Binding the Edge of a Wzt C-Terminal Domain

How can a small protein hold a surface that mixes exposed backbone, greasy side chains and charges? Backbone needs hydrogen-bond partners, nonpolar groups favor burial, and charges resist losing their water. This is the problem posed by the Wzt C-terminal domain-containing protein of a Candidatus Aminicenantes bacterium. All structures and binding effects here are computed, not measured.

Target: MEQISTPMVNAMLVCDSVIDEAITNKKSLMGIFENINVTEFPYVHHSLCVYVKLTQIGGKHYFRLELIDLQNGTINAKIETPEALTIDESKDTLEFVYTLKNLRFKHAGDYEFRILVDQNLVYKKSFGVQKQPRGK

Starting binder: ESAFLYLELEDDTREAVLEKLERYLERLGFEIIRERYRDEDGTTVLLLVIRDYDGDEAYLALAFDEDDELVMFAFYAPGARRYRPTRGRVRDDD

In silico complex, binder last:
């Protein structure tokens, strides 16, 4: 029987972009949001980022991000690592950033990003796509 | 004095993405040491294993759609090493 430590989520944020400063190894999260305001559908969102920080993640793990349309349960976007990533157990944290381009939304509603590690849901973060009247 | 770097992709073909990415990683001082590839549900995911100046490894996954256009990418970077107190040779005779 394999013993598995449970990853702990320190942060999960949806934002416009993440800037990685090469000299300092620091990340700046630009434009953190919980809603996208749209005037018409279908809507294509040019780019957004999901920042995640985990601890207790040493060893070999598969990582998967899913974006779920909560109205109908369909997967709007997904990415899974094609092999297990080996995370040095001496490291305290793992930071990762997903950048999604040209993301298509067919309708307003609630959507949810899900982070899975080894096929297990570790954390989820919802956001809204809202129809906004023109002129205001 | 913030130097910030971004990956701007005007050509979304896999070849164009990889060419720009190699230049970008080189400017950051990163080296690609291994590649892996998998197709799933009309999406191709390429994993790049990257080494920084300090010898630490990071991972970049790139997802391309059926038209070979980049639709998502993910960068996984381990954080700082945990502090480990120097024990010295404290053991009494060992």

The 94-residue binder pairs its fourth strand with the target's Glu95 to Lys101 stretch. All mutations are in the binder, and target residues are marked as such. Each mutant is built from and compared with the reference, the best design so far.

Q: Ala3 grazes target Ala22, Val45 rests on target Ile79 and Pro82, and Leu70 on target Lys101. What do Ala3Ile, Val45Asn and Leu70Val do?

A: Predicted affinity falls sharply, and no reliable complex emerges. Polar asparagine may suit Val45's nonpolar neighbors poorly, but any of the mutations could be responsible.

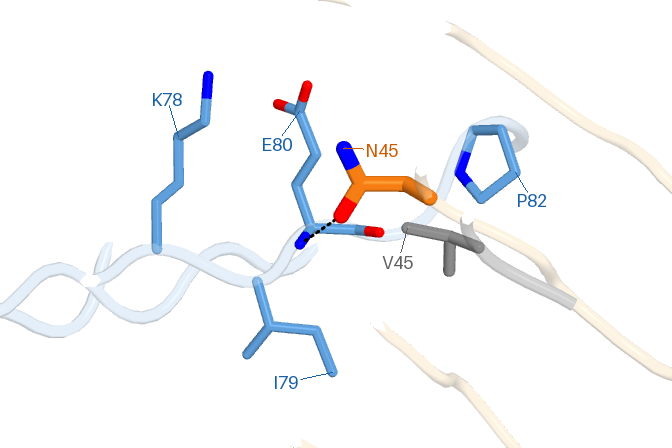
Val45Asn near target Ile79 and Pro82, with old side chains gray, new ones orange and target residues blue. These views use one predicted model apiece and draw its polar contacts as dashes; only those that persist from model to model count as bonds in the text.

Q: Ser2 brushes target Glu21, Asp41 forms a salt bridge with target Lys78, and Phe75 pairs through its backbone with target Val97. What about Ser2Tyr, Asp41Tyr and Phe75Met?

A: Predicted affinity decreases. Met75 keeps the pairing, but neither tyrosine finds a lasting partner. Losing the salt bridge plausibly contributes.

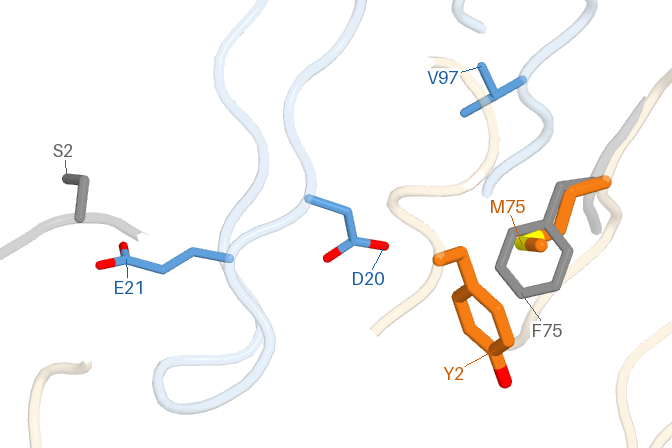
Phe75Met and Ser2Tyr with target Asp20, Glu21 and Val97.

Q: Tyr59 covers target Leu85 and hydrogen-bonds to target Thr86's backbone. Tyr76 sits among target Phe63, Thr81, Leu85, Phe96 and Tyr98. How do Tyr59Gln and Tyr76Trp fare?

A: There is a large fall in predicted affinity, with no trustworthy placement of the binder. Tryptophan may crowd the pocket, or glutamine may cover the leucine poorly.

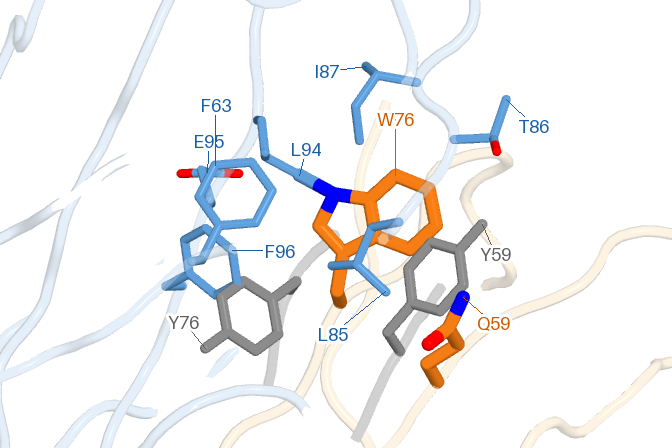
Tyr76Trp and Tyr59Gln near target Phe63, Leu85 and Phe96.

Q: Val71 and Ala77 pair with the backbones of target Lys101 and Glu95, while Pro78 touches target Lys91 and Leu94. What follows from Val71Ile, Ala77Asn and Pro78Gln?

A: Predicted affinity rises, making this the reference. Both pairings survive. Asn77 adds hydrogen bonds to target Asn25 and Lys27, and Gln78 lies against target Ile87 and Lys91 while bonding to target Asp88's backbone. The amides probably help by reaching polar groups that alanine and proline cannot.

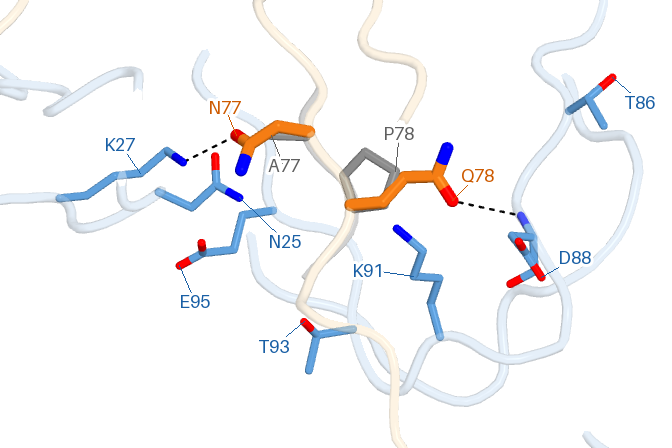
Pro78Gln and Ala77Asn with target Asn25, Lys27, Asp88 and Lys91.

Q: With Phe75 paired to target Val97 and Gln78 reaching target Ile87, Asp88 and Lys91, what do Phe75Ser and Gln78Asn change?

A: Predicted affinity falls. Ser75 still pairs, but the shorter Asn78 leaves target Ile87 and Asp88, bonding to target Thr93's backbone instead. Binder Arg81 also loses its salt bridge to target Asp88. Reach may matter, though serine could also weaken the strand.

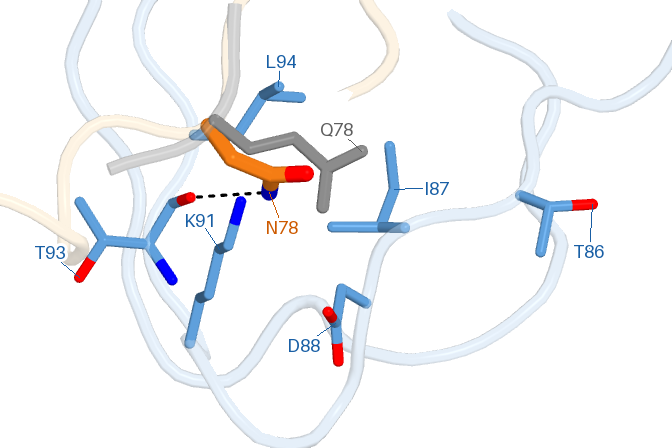
Gln78Asn near target Ile87, Asp88 and Thr93.

Q: Ala3 lightly touches target Glu21 and Ile23, and Gln78 bonds to target Asp88. What is the effect of Ala3Asp and Gln78Pro?

A: The result is a decrease in predicted affinity. Pro78 contacts target Ile87 and Leu94 but cannot donate a hydrogen bond, and Asp3 lands near the like charge of target Asp20. Either could be costly.

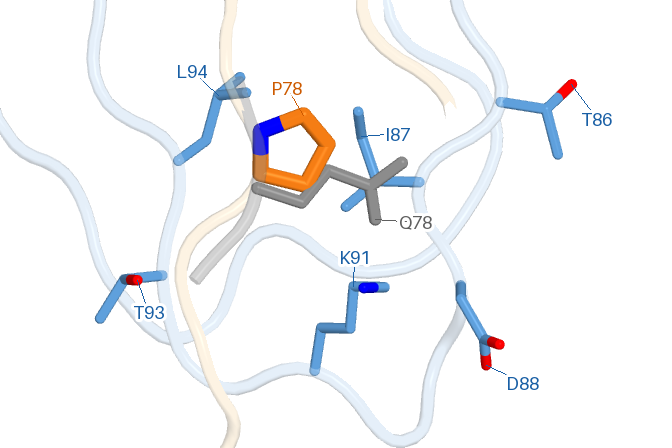
Gln78Pro near target Ile87, Asp88 and Leu94.

Q: Ala61 only just reaches target Ile79. What does Ala61Gln do alone?

A: Predicted affinity is essentially unchanged, so the reference stays. Gln61 bonds to target Glu80's backbone and touches target Thr81, but binder Met72 and Arg81 lose some packing, perhaps offsetting the gain.

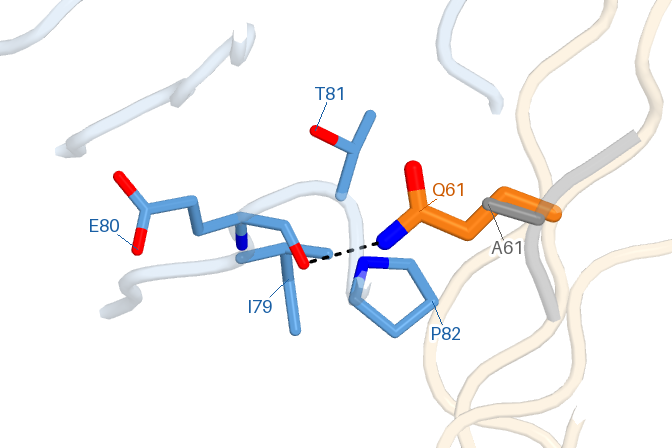
Ala61Gln beside target Ile79, Glu80 and Thr81.

Q: Met72 lies against target Lys78, Ile79 and Leu100. Arg81 contacts target Lys91, hydrogen-bonds to target Ser90 and forms a salt bridge with target Asp88. What about Met72Phe and Arg81Lys?

A: Predicted affinity decreases. Phe72 loses target Lys78, and Lys81 merely skims target Lys91. Lysine keeps the charge but apparently cannot reproduce arginine's bonding geometry; the rigid ring at 72 may also fit poorly.

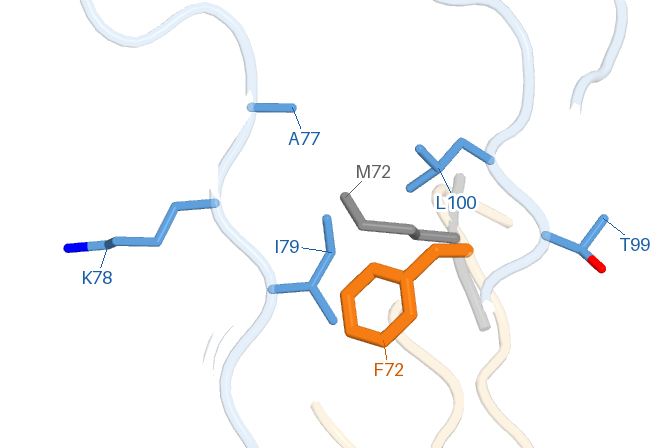
Met72Phe near target Lys78, Ile79 and Leu100.

Q: Ala61 and Met72 meet target Ile79, and Phe73 both pairs with and rests on target Thr99. How do Ala61Gln, Met72Ala and Phe73Ile combine?

A: Predicted affinity increases, and all three enter the reference. Gln61 contacts target Ile79, Pro82 and the Glu80 backbone. Ala72 retains only target Ile79, and Ile73 keeps its pairing. Binder Tyr24 and Leu28 engage target Asp20. Since Ala61Gln alone was neutral, the smaller side chains may let the binder settle differently.

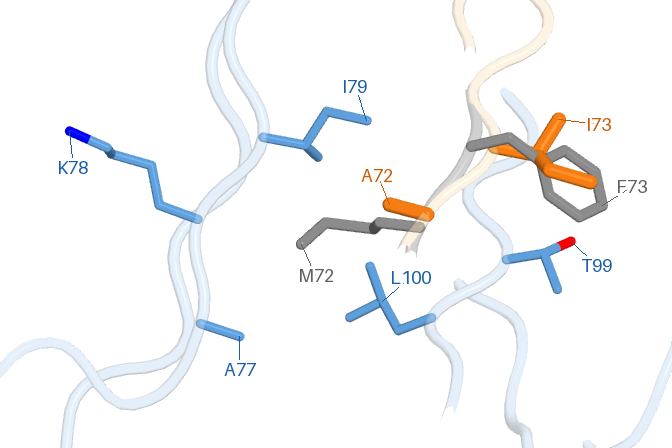
Met72Ala and Phe73Ile near target Ile79, Thr99 and Leu100.

Q: Asp52 has no lasting target partner, Phe75 pairs with target Val97, and Tyr76 occupies the pocket by target Phe96. What comes of Asp52Asn, Phe75Ile and Tyr76Ala?

A: Predicted affinity holds about level, and the mutant is set aside. Ile75 still pairs, while Ala76 touches only target Phe96. The binder's N-terminal backbone bonds disappear, but its Leu28 and Phe30 gain packing on target Ile23, which may compensate.

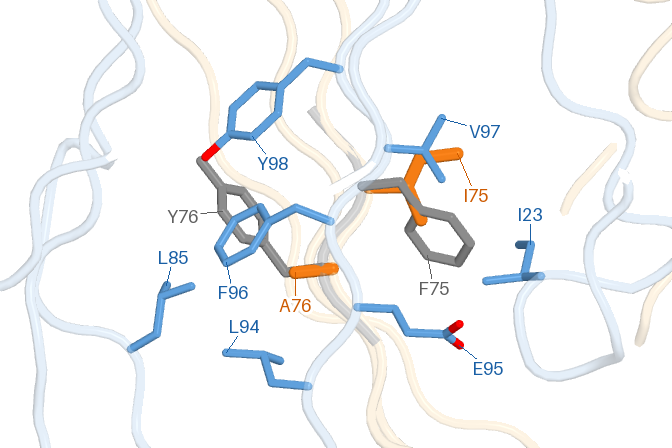
Tyr76Ala and Phe75Ile near target Ile23, Phe96 and Val97.

Q: Neither Leu60 nor Gly88 steadily touches the target. What do Leu60Val and Gly88Glu do?

A: Predicted affinity rises, and both are carried forward. Neither new residue engages the target, so direct contacts do not explain this. An effect on the binder's own fold is possible.

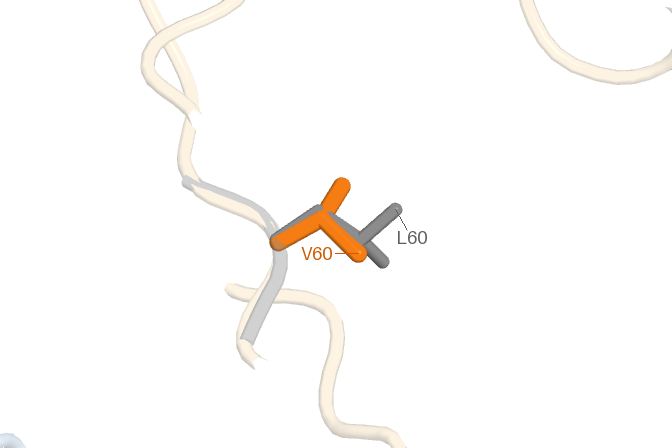
Leu60Val, with no target residue close enough to draw.

Q: In the current reference, Arg38 only brushes target Pro82. What does Arg38Tyr do?

A: This single mutation increases predicted affinity and joins the reference. Tyr38 lies against target Pro82 and hydrogen-bonds to target Glu83. The likely advantage is a flat ring for the proline combined with a hydroxyl for the carboxylate.

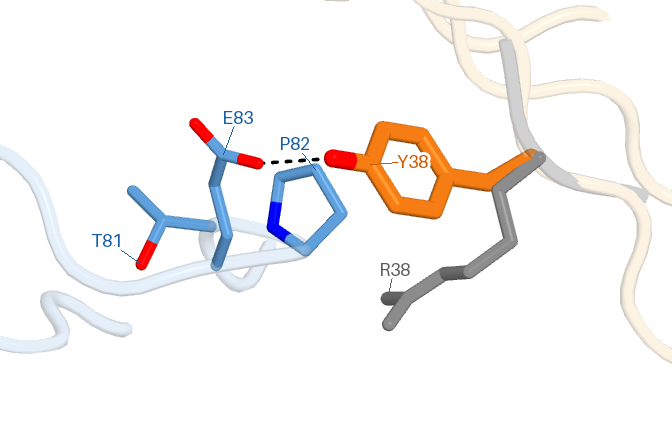
Arg38Tyr with target Thr81, Pro82 and Glu83.

Q: Leu47 covers target Pro82, Glu83 and Leu85, Tyr76 fills its pocket, and Arg82 sits near the like charge of target Lys91. How do Leu47Ala, Tyr76Ala and Arg82Ser fare?

A: Predicted affinity falls. Ala47 scarcely reaches target Pro82, Ala76 keeps only target Phe96, and Ser82 skims target Asp92 and Thr93. Tyr76Ala was tolerated in another combination, so the cost may come from Leu47Ala or from stripping both side chains off target Leu85.

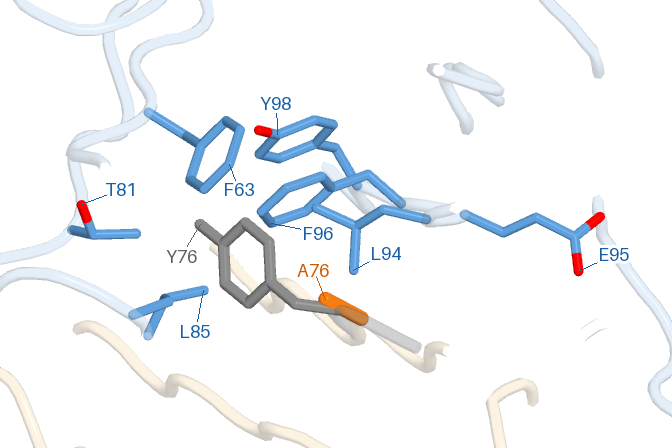
Tyr76Ala near target Phe63, Leu85, Phe96 and Tyr98.

Q: Tyr53 and Val90 lack steady target contacts, and Ala80 grazes target Thr93. What follows from Tyr53Asp, Ala80Gly and Val90Asp?

A: Little happens to predicted affinity, and the reference stands. Gly80 makes the same faint contact and the aspartates find no partner, suggesting these loop positions contribute little.

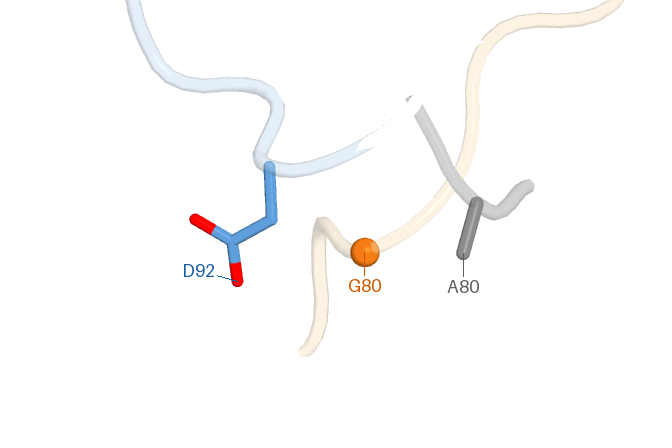
Ala80Gly near target Asp92, with the old binder laid onto the new pose.

Q: Phe4 rests on target Ile19 and Glu21, Gln61 meets target Ile79 and Glu80, and Ile73 lies along target Thr99. What about Phe4Ile, Gln61Val and Ile73Leu?

A: Predicted affinity barely moves, and none is kept. Ile4 makes only light contact, and Leu73 retains just the pairing. Val61 trades a hydrogen bond for packing across target Ile79, Thr81 and Pro82, so gains and losses may balance.

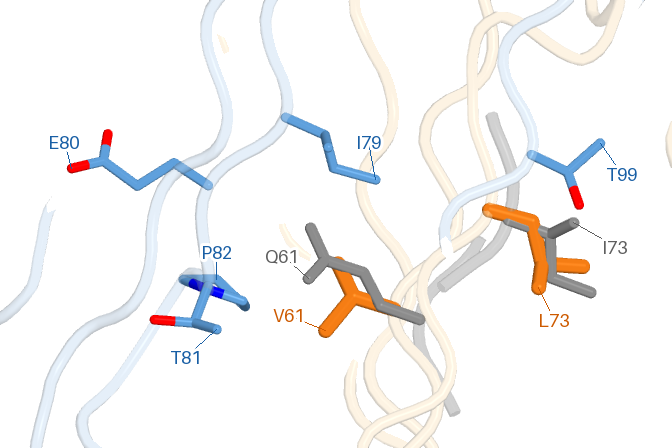
Gln61Val and Ile73Leu near target Ile79, Pro82 and Thr99.

Q: Ala63 now has no lasting target contact, and Ala80 brushes target Thr93. What do Ala63Gln and Ala80Gly change?

A: Predicted affinity stays about the same, as does the reference. Gln63 reaches target Ile79 and Gly80 remains peripheral. Polar glutamine may gain little against a hydrocarbon side chain.

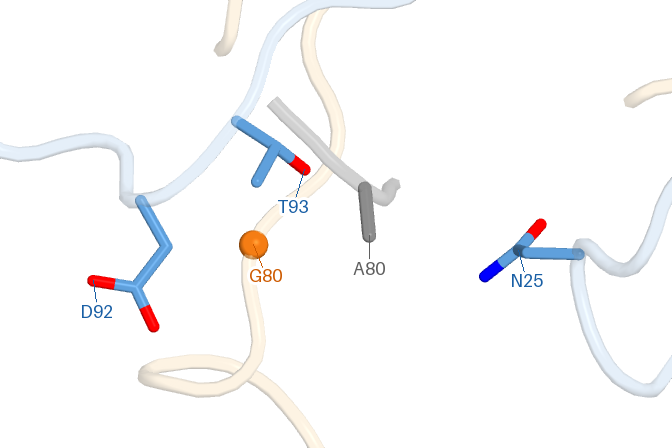
Ala80Gly near target Asn25, Asp92 and Thr93.

The best design is therefore the Arg38Tyr mutant, which also carries Leu60Val, Ala61Gln, Val71Ile, Met72Ala, Phe73Ile, Ala77Asn, Pro78Gln and Gly88Glu. Its predicted affinity is far above the starting binder's, and its interface is modelled with confidence.

Best design: ESAFLYLELEDDTREAVLEKLERYLERLGFEIIRERYYDEDGTTVLLLVIRDYDGDEAYVQLAFDEDDELIAIAFYNQGARRYRPTRERVRDDD

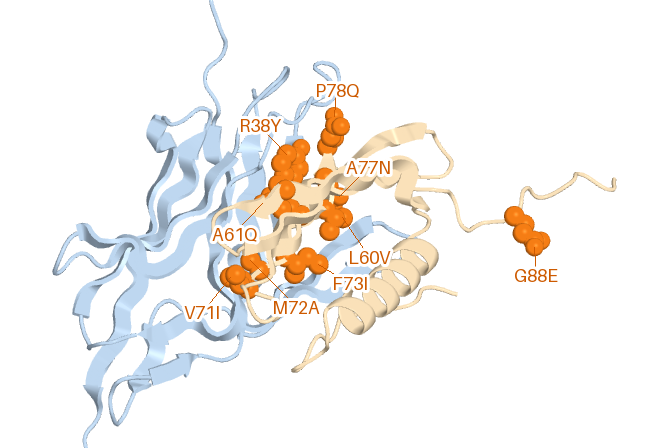
The whole complex, target pale blue and binder pale orange, with side chains changed from the start as orange spheres.

The predictions favor a binder whose residues 71, 73, 75 and 77 pair with the backbones of target Lys101, Thr99, Val97 and Glu95, while its N-terminal residues pair with target Asp20 and Ala22. Over target Pro82 and Leu85, they favor nonpolar cover from Val45, Leu47, Tyr59 and Tyr76, the last also reaching the target's aromatic pocket. Tyrosine at 38, serving both target Pro82 and Glu83, is the one gain isolated by a single mutation. Glutamine at 78 appears suited to reaching target Asp88, small alanine suffices at 72, and Arg36 and Asp56 complement target Glu83 and Lys91.

With less certainty, because these mutations came in groups, the predictions discourage polar replacements at 45 and 59, tryptophan at 76, phenylalanine at 72, shorter side chains at 78, and truncating 47 and 76 together.